# Recognizing a Helical Patch on an Aldolase-Family Protein: A Case Study in Antibody Mutations

The target is a dihydroneopterin aldolase/epimerase domain-containing protein from Helicobacteraceae, and the binder is an antibody Fv with one heavy and one light variable domain.

Target sequence: MTLLIEHLKVEAIIGILPEEREKAQTILVDGSFSYVFAGNYLDYVAIKELITQHLISERFGLLEEALVSLHRELKESFEELTEVNLTLKKPDILRDCLVGASLSKHY

Starting antibody, heavy then light: VH: EVQLVQSGGGLVKPGGSLRLSCAASGITFLLANVSWVRQAPGKGLEWVSVINLVGRTTYADSVKGRFTISRDNSKNTLYLQMNSLRAEDTAVYYCARLEIDEETAKLNYYWGQGTLVTVSS VL: DIQMTQSPSSLSASVGDRVTITCRASQSIRNNLNWYQQKPGKAPKLLIYAASYLQSGVPSRFSGSGSETEFTLTISSLHPDDFATYYCQQFEFSQLGTFGQGTKVEIK

Predicted starting complex, target first:
Amino acid sequence: MTLLIEHLKVEAIIGILPEEREKAQTILVDGSFSYVFAGNYLDYVAIKELITQHLISERFGLLEEALVSLHRELKESFEELTEVNLTLKKPDILRDCLVGASLSKHY
Amino acid sequence: EVQLVQSGGGLVKPGGSLRLSCAASGITFLLANVSWVRQAPGKGLEWVSVINLVGRTTYADSVKGRFTISRDNSKNTLYLQMNSLRAEDTAVYYCARLEIDEETAKLNYYWGQGTLVTVSS
Amino acid sequence: DIQMTQSPSSLSASVGDRVTITCRASQSIRNNLNWYQQKPGKAPKLLIYAASYLQSGVPSRFSGSGSETEFTLTISSLHPDDFATYYCQQFEFSQLGTFGQGTKVEIK
Repeated sequence: MTLLIEHLKVEAIIGILPEEREKAQTILVDGSFSYVFAGNYLDYVAIKELITQHLISERFGLLEEALVSLHRELKESFEELTEVNLTLKKPDILRDCLVGASLSKHY
Repeated sequence: EVQLVQSGGGLVKPGGSLRLSCAASGITFLLANVSWVRQAPGKGLEWVSVINLVGRTTYADSVKGRFTISRDNSKNTLYLQMNSLRAEDTAVYYCARLEIDEETAKLNYYWGQGTLVTVSS
Repeated sequence: DIQMTQSPSSLSASVGDRVTITCRASQSIRNNLNWYQQKPGKAPKLLIYAASYLQSGVPSRFSGSGSETEFTLTISSLHPDDFATYYCQQFEFSQLGTFGQGTKVEIK
């Protein structure tokens, strides 16, 4: 069973530039969450809130750091996960392109 | 107005049990990070237990196997069941709820008023 | 486990003094450091989170700096309301955080 969360917008402090450390910016989140279904569906509201609250509270520097931390927190909170794919993008940092990072993990 | 109102403290003999309660109004415990923090008389703060937004629980080593954190979302109430109490568990216990404003990306904690637990023979 | 060490454990100061409190982590915690103020008989009050972000309603005379392993809380000009105990805390989302032992700021 695979849950999809697409186009999640999170306002958070992220990045290493001085102006990035002072003001929140939009992070676009796309993810897929595969799990073993054993009578209980994965709660997509809980996953969305975990991602949102984690990104806001941790104030990451690099997107890659955020991805590693999110994968750990998701697997620790949802032991039924067998595969997680996450992409984080910073749509407002560059005028002429969309910059991001992606990480996939199997469990 | 957000309020966290605590109850359930008191005097108990070693080996006894107590259940602490923390009832919230003006804010929900649903999908929230909620904690118990204690402070022994004249000592510093200790984070005792956390129930995270998906219901996973974490405990300090000093209380594992004796304390159980739980949440009743229908009553908007956090509990700490304390069993096999020891003299070193004597403390003021605070409940704390992490608030994250998703629109402003700002962070806060709401605290209960504190509940004294005394474990003495 | 991460250990948090505060310095000094207590200090005496006068109104108007500049006060500096240091917190050292046993390993890097990036910027995941909170500062709290606690007065006798009261719950802790969050002053600063993520090392340097001032909580709403906290006077601007409070400031935080540092990262990785060494952090500083500064009160630029001490007020009578600032006599309290101050704690640093390593913060980790959904986990237990570790407090420093506290720094008591007393009137001289």

Residues are numbered sequentially along each chain. None of these antibodies has been made or tested: structures and binding effects alike are computed predictions.

## The site

The antibody sits mainly on helical target residues, with Arg59 in a neighboring loop. In the starting model, heavy Leu31 packs on target Ala46, heavy Leu53 on Glu49 and Leu50, and heavy Ile100 on Gln53 and Ile56. From the light chain, Arg30 forms a salt bridge with target Glu58, Phe93 packs on Gln53, His54, Glu58 and Glu73, and Tyr49 and Tyr53 pack on Arg59. The surface thus mixes small nonpolar patches with many charges.

## Heavy L31Q + V54S + I100Y, light Y49W

Heavy L31Q + V54S + I100Y with light Y49W is predicted to leave the antibody's hold on the target far looser than in the starting design. Before the change, Leu31 packs on target Ala46, Val54 on Ser77 and Phe78, Ile100 on Gln53 and Ile56, and light Tyr49 on Arg59. The candidate has no reliable modelled pose, so its new contacts cannot be read. Two nonpolar side chains become polar, which may hurt, but the four effects cannot be separated. The starting design stands.

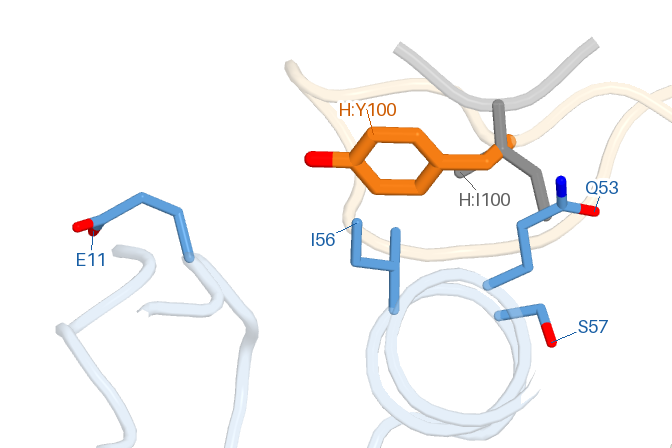
Heavy I100Y laid onto the earlier pose, with the old side chain gray, the new one orange and target Glu11, Gln53, Ile56 and Ser57 blue. Only one of the repeated predictions is pictured each time, with dashes for its possible hydrogen bonds; the text counts only contacts that most of the models share.

## Light Y49I

It seems from the prediction that the Y49I variant binds the target less strongly than the best design so far, still the starting one. Light Tyr49, a framework residue, packs on target Arg59; Ile49 has no steady target contact, and the whole pose shifts. Losing the aromatic ring may matter, though the shift makes a local explanation uncertain. The mutation is not kept.

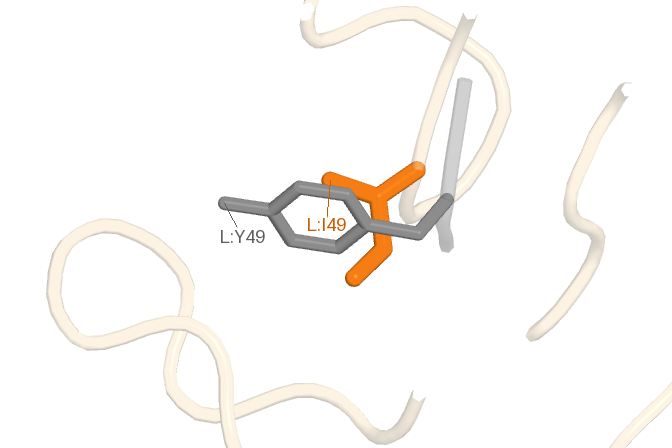
Light Y49I, with the old binder laid onto the new pose and no target residue close enough to be drawn.

## Heavy L31V + I100M, light R30S + F91L

Predicted affinity after heavy L31V + I100M with light R30S + F91L stands far below that of the best design so far. The original residues include light Arg30, which pairs with target Glu58, and light Phe91, which packs on Ser57. No dependable pose emerges for the candidate. R30S removes a positive charge that faces an acidic residue, a plausible cost, but nothing here isolates it from the other three mutations. All four are dropped.

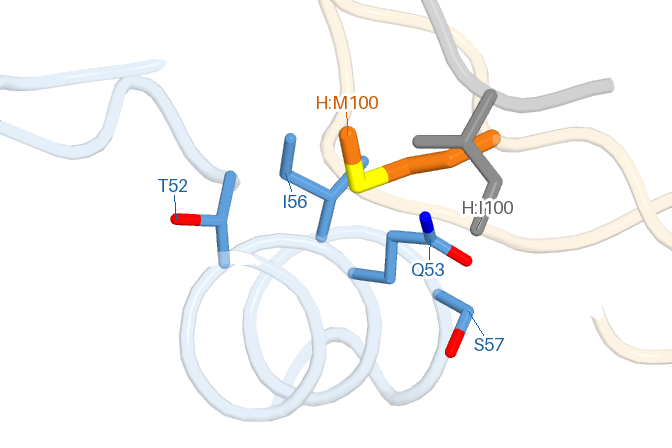
Heavy I100M laid onto the earlier pose, with target Thr52, Gln53, Ile56 and Ser57.

## Light F93S

The F93S mutation is predicted to leave the antibody's grip far looser than that of the best design so far. Light Phe93, in CDR-L3, packs on target Gln53, His54, Glu58 and Glu73, while its backbone hydrogen-bonds to Glu58. The serine candidate yields no trustworthy pose. The likely reason is size: serine is too small to replace the broad packing of the phenylalanine ring. Phe93 stays.

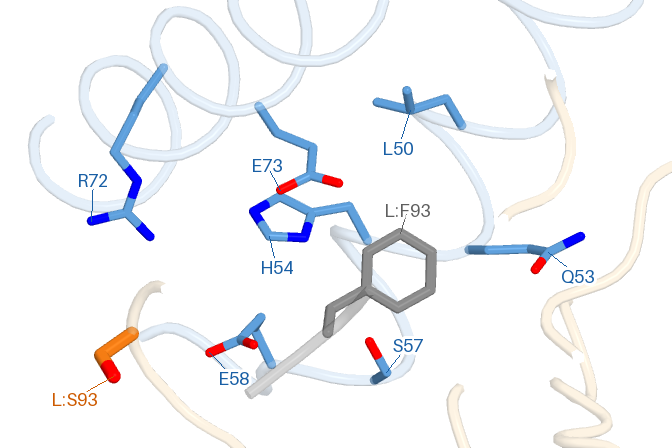
Light F93S laid onto the earlier pose, with target Leu50, Gln53, His54, Ser57, Glu58, Arg72 and Glu73.

## Light Y49S

It seems that the Y49S variant would bind the target about as strongly as the best design so far. Ser49 only grazes target Arg59, where Tyr49 packs, and light Arg30 loses its hydrogen bond to the backbone of Glu58. These losses would suggest weaker binding, so the contacts do not explain the level result. Tyr49 is retained.

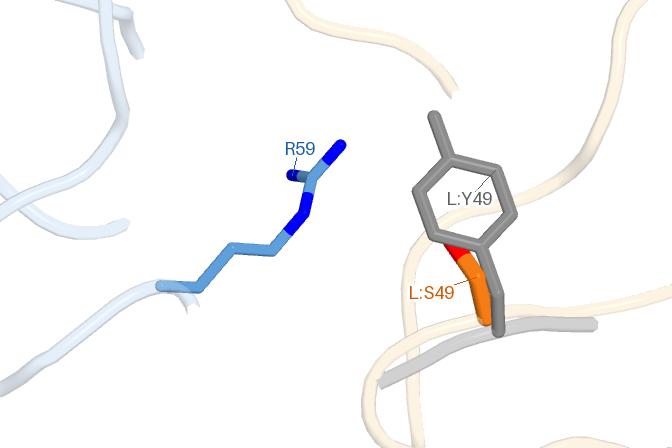
Light Y49S beside target Arg59.

## Heavy E102D

Predicted affinity after E102D stands below that of the best design so far. Heavy Glu102, in CDR-H3, packs on target Thr52 and Ile56 but lies near Glu49, a like charge. Asp102 makes only slight contact with Glu11, Thr52 and Ile56, although heavy Leu31 now packs on Glu49. The shorter side chain probably gives up packing while keeping its negative charge. Glu102 remains.

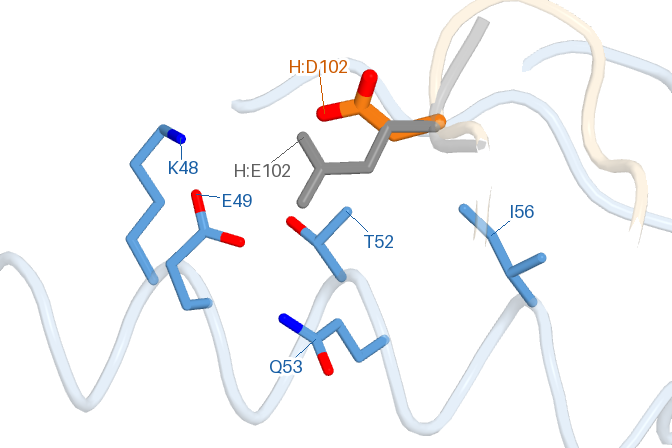
Heavy E102D near target Lys48, Glu49, Thr52, Gln53 and Ile56.

## Heavy E102K

The model expects E102K to leave the antibody's hold on the target tighter than in the best design so far. Lys102 keeps the packing on target Thr52 and Ile56, and the like-charge contact with Glu49 becomes a salt bridge. Reversing the charge beside an acidic residue is the probable reason. E102K is carried forward, and this candidate becomes the best design so far.

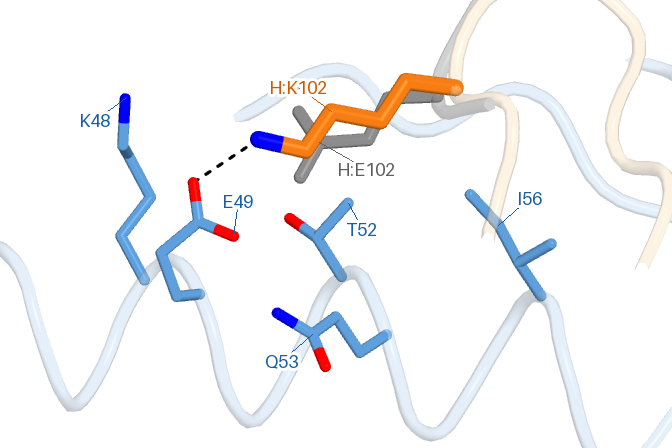
Heavy E102K near target Lys48, Glu49, Thr52, Gln53 and Ile56.

## Light E92Q

It seems that the E92Q variant would bind the target about as strongly as the best design so far. Light Glu92, in CDR-L3, has only a marginal contact with target Glu58, and so does Gln92. Removing the negative charge probably matters little because the contact is so slight. Glu92 stays.

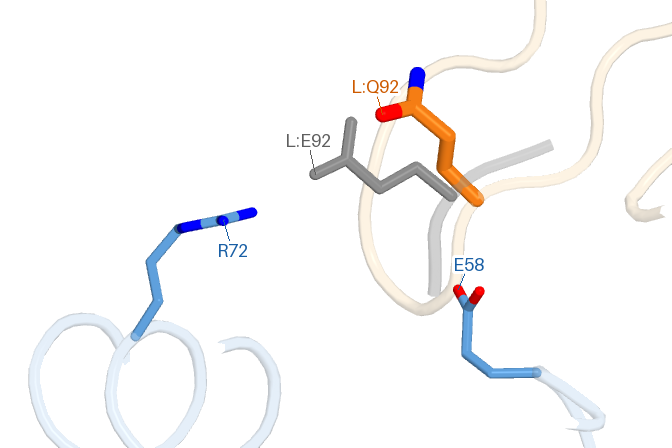
Light E92Q near target Glu58 and Arg72.

## Light Y49F

Predicted affinity after Y49F stands level with that of the best design so far. In the current model, light Tyr49 both packs on and hydrogen-bonds to target Arg59. Phe49 keeps the packing but, lacking a hydroxyl, loses the hydrogen bond. That bond therefore seems to add little. Tyr49 is kept.

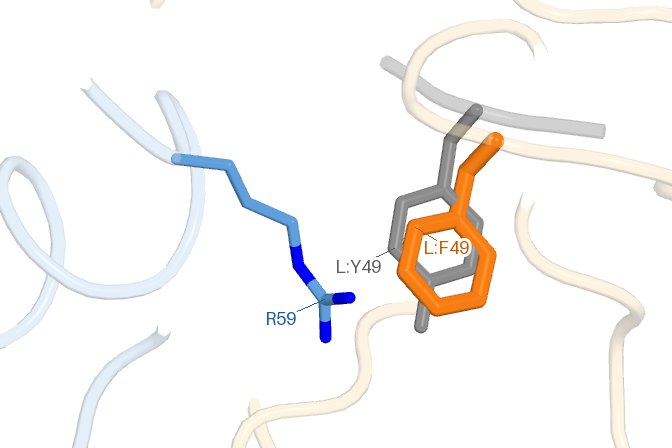
Light Y49F beside target Arg59.

## Light F93Y

The F93Y mutation is predicted to leave the hold on the target looser than in the best design so far. Tyr93 gains a hydrogen bond to target Gln53, still packs on Gln53 and His54, and keeps its backbone bond to Glu58. It loses the packing on Glu58 and Glu73, however, and the added polar contact may not repay that loss. Phe93 is retained.

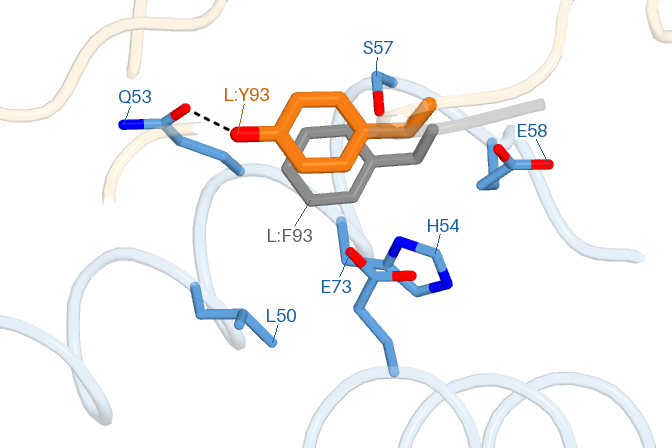
Light F93Y near target Leu50, Gln53, His54, Ser57, Glu58 and Glu73.

## Heavy V54A

It seems that the V54A variant would bind the target more strongly than the best design so far. Heavy Val54, in CDR-H2, packs on target Ser77 and Phe78; Ala54 keeps only Phe78. Its neighbors gain contacts, though: Leu53 now packs on Ala46 and Gln53 too, and Arg56 on Ser77. The smaller side chain may let them settle closer. V54A joins E102K in the best design so far.

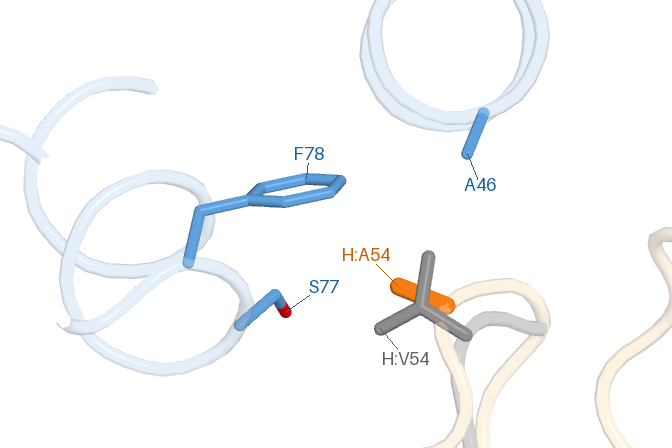
Heavy V54A near target Ala46, Ser77 and Phe78.

## Heavy I100Q

Predicted affinity after I100Q stands far below that of the best design so far. Heavy Ile100, in CDR-H3, packs on target Gln53 and Ile56. With Gln100, no confident arrangement is found. A polar side chain is probably a poor substitute for a nonpolar one against Ile56. Ile100 stays.

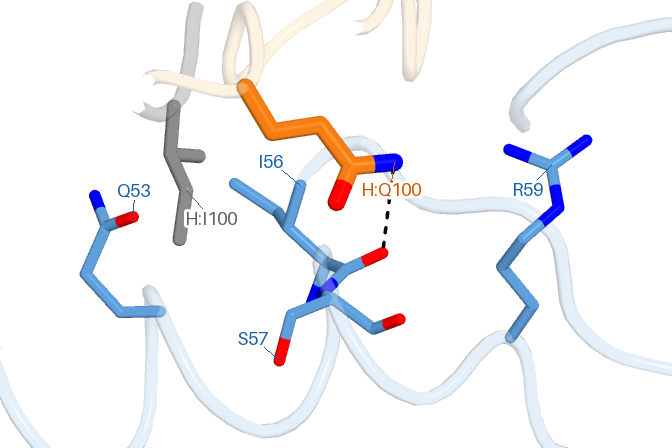
Heavy I100Q near target Gln53, Ile56, Ser57 and Arg59.

## Heavy A105W

The A105W mutation is predicted to leave the antibody's hold looser than in the best design so far. Heavy Ala105 touches the target through a backbone hydrogen bond to Arg59. Trp105 keeps it and adds packing on Glu11 and Ala24, while heavy Ile100 gains Ser57 and light Ala50 loses Arg59. The contact changes do not clearly explain the drop; tryptophan's bulk may carry a cost they do not show. Ala105 remains.

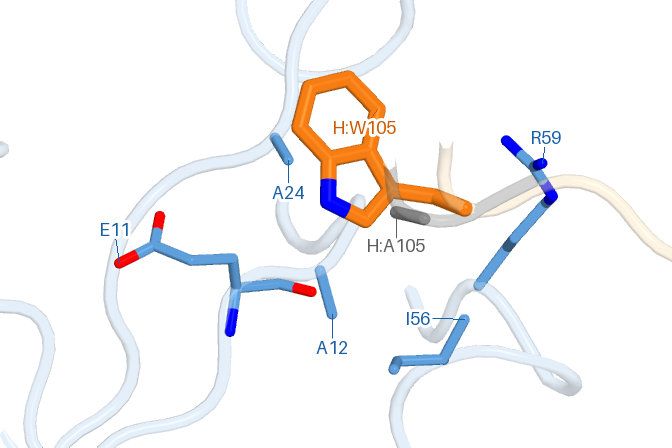
Heavy A105W near target Glu11, Ala12, Ala24, Ile56 and Arg59.

## Light R30E

It seems that the R30E variant would bind the target less strongly than the best design so far. Light Arg30, in CDR-L1, forms a salt bridge with target Glu58, hydrogen-bonds to its backbone and packs on Phe60. Glu30 loses all three and lies near Glu65, a like charge. Hydrogen bonds from light Asn32 to Glu58 and heavy Asn52 to Glu73 also disappear. Negative charge appears unsuited to this acidic corner. Arg30 is kept.

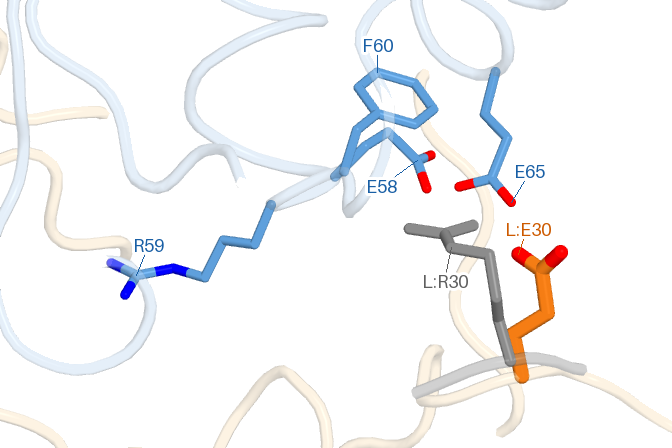
Light R30E near target Glu58, Arg59, Phe60 and Glu65.

## Heavy N52T + L53K + I100L, light Y53F

Predicted affinity after heavy N52T + L53K + I100L with light Y53F stands far below that of the best design so far. There, heavy Asn52 hydrogen-bonds to target Glu73 and Ser77, Leu53 packs on Ala46, Glu49, Leu50 and Gln53, and light Tyr53 hydrogen-bonds to the backbone of Arg21. No pose of the candidate can be trusted. Y53F removes the hydroxyl needed for that last bond, but the blame cannot be divided among the four. None is kept.

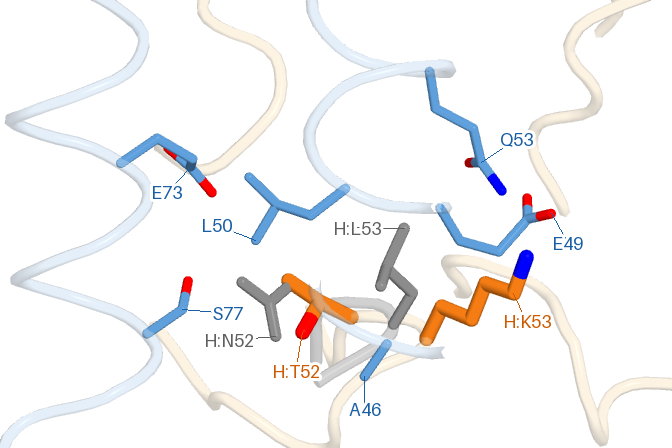
Heavy N52T and L53K laid onto the earlier pose, with target Ala46, Glu49, Leu50, Gln53, Glu73 and Ser77.

## Light S94D

The S94D mutation is predicted to leave the hold on the target far looser than in the best design so far. Light Ser94, in CDR-L3, hydrogen-bonds to target Glu73; Asp94 instead sets a like charge close to it. Heavy Arg56 also loses its packing on Ser77. Repulsion between the two acids is the likely problem. Ser94 stays.

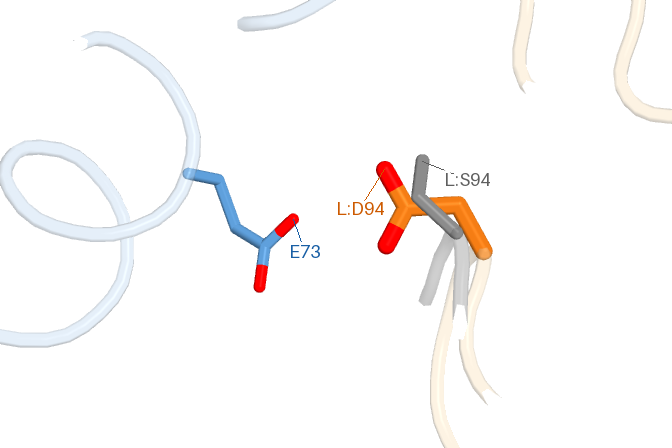
Light S94D beside target Glu73.

## Heavy A105I + L107I, light Y49E + F93Y

It seems that the variant with heavy A105I + L107I and light Y49E + F93Y would bind the target more strongly than the best design so far. Ile105 adds packing on target Glu11, Ala12 and Ala24 and keeps the backbone bond to Arg59. Ile107 still packs on Ser57. Light Glu49 gains a salt bridge with Arg59, a match of opposite charges that may help. Tyr93 bonds to Gln53 and, unlike in the single mutant, keeps its packing on Glu58 and Glu73. Heavy Leu53 loses Gln53, and light Ala50 loses Arg59. The gain belongs to the set, not to any one member. All four are carried forward.

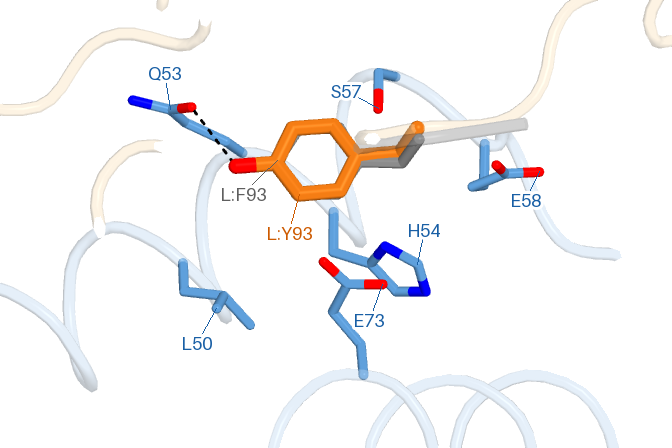
Light F93Y, from the four-mutation variant, near target Leu50, Gln53, His54, Ser57, Glu58 and Glu73.

## The overall best design

This last candidate is the overall best, predicted to bind far more strongly than the starting antibody. It carries heavy V54A + E102K + A105I + L107I and light Y49E + F93Y.

Final antibody, heavy then light: VH: EVQLVQSGGGLVKPGGSLRLSCAASGITFLLANVSWVRQAPGKGLEWVSVINLAGRTTYADSVKGRFTISRDNSKNTLYLQMNSLRAEDTAVYYCARLEIDKETIKINYYWGQGTLVTVSS VL: DIQMTQSPSSLSASVGDRVTITCRASQSIRNNLNWYQQKPGKAPKLLIEAASYLQSGVPSRFSGSGSETEFTLTISSLHPDDFATYYCQQFEYSQLGTFGQGTKVEIK

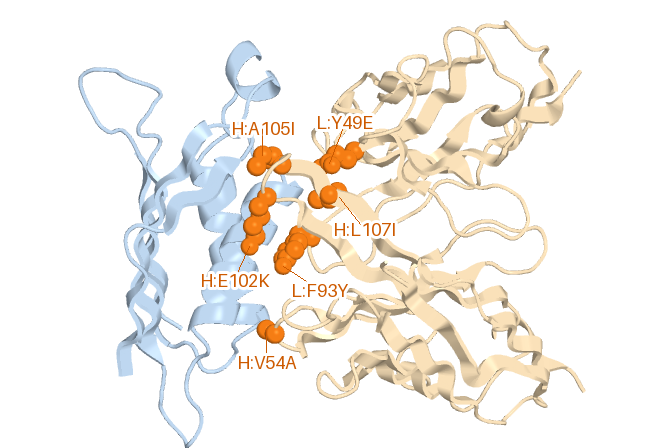
The whole final complex, with the target pale blue, the binder pale orange and the side chains that differ from the start as orange spheres.

## What this target wants from a binder

The predictions favor matching charge to each part of the surface. Near target Glu49, lysine at heavy 102 does better than glutamate or the shorter aspartate. Arginine at light 30 suits Glu58, and glutamate there is worse. Near Glu73, light Ser94 is favored over aspartate. Arg59 is the basic exception: light Glu49 pairs with it in the final design, though its own contribution is untested. Phenylalanine and serine at that position come out level with tyrosine, while isoleucine does worse.

They also favor nonpolar packing in the center. Heavy Ile100 should stay: glutamine alone is far worse, and tyrosine, methionine and leucine appear only in failed combinations. Heavy Leu31 and Leu53 pack on the nonpolar patch around Ala46, but their replacements were likewise tried only in groups.

Size needs care. Light 93 calls for a large aromatic side chain; serine is far worse, and tyrosine falls short alone yet appears in the best combination. At heavy 54, small alanine beats valine. At heavy 105, tryptophan is worse than alanine, while isoleucine belongs to the successful set without separate proof.

Above all, avoid acidic side chains beside Glu49, Glu58 and Glu73, and do not judge a mutation by its number of new contacts alone.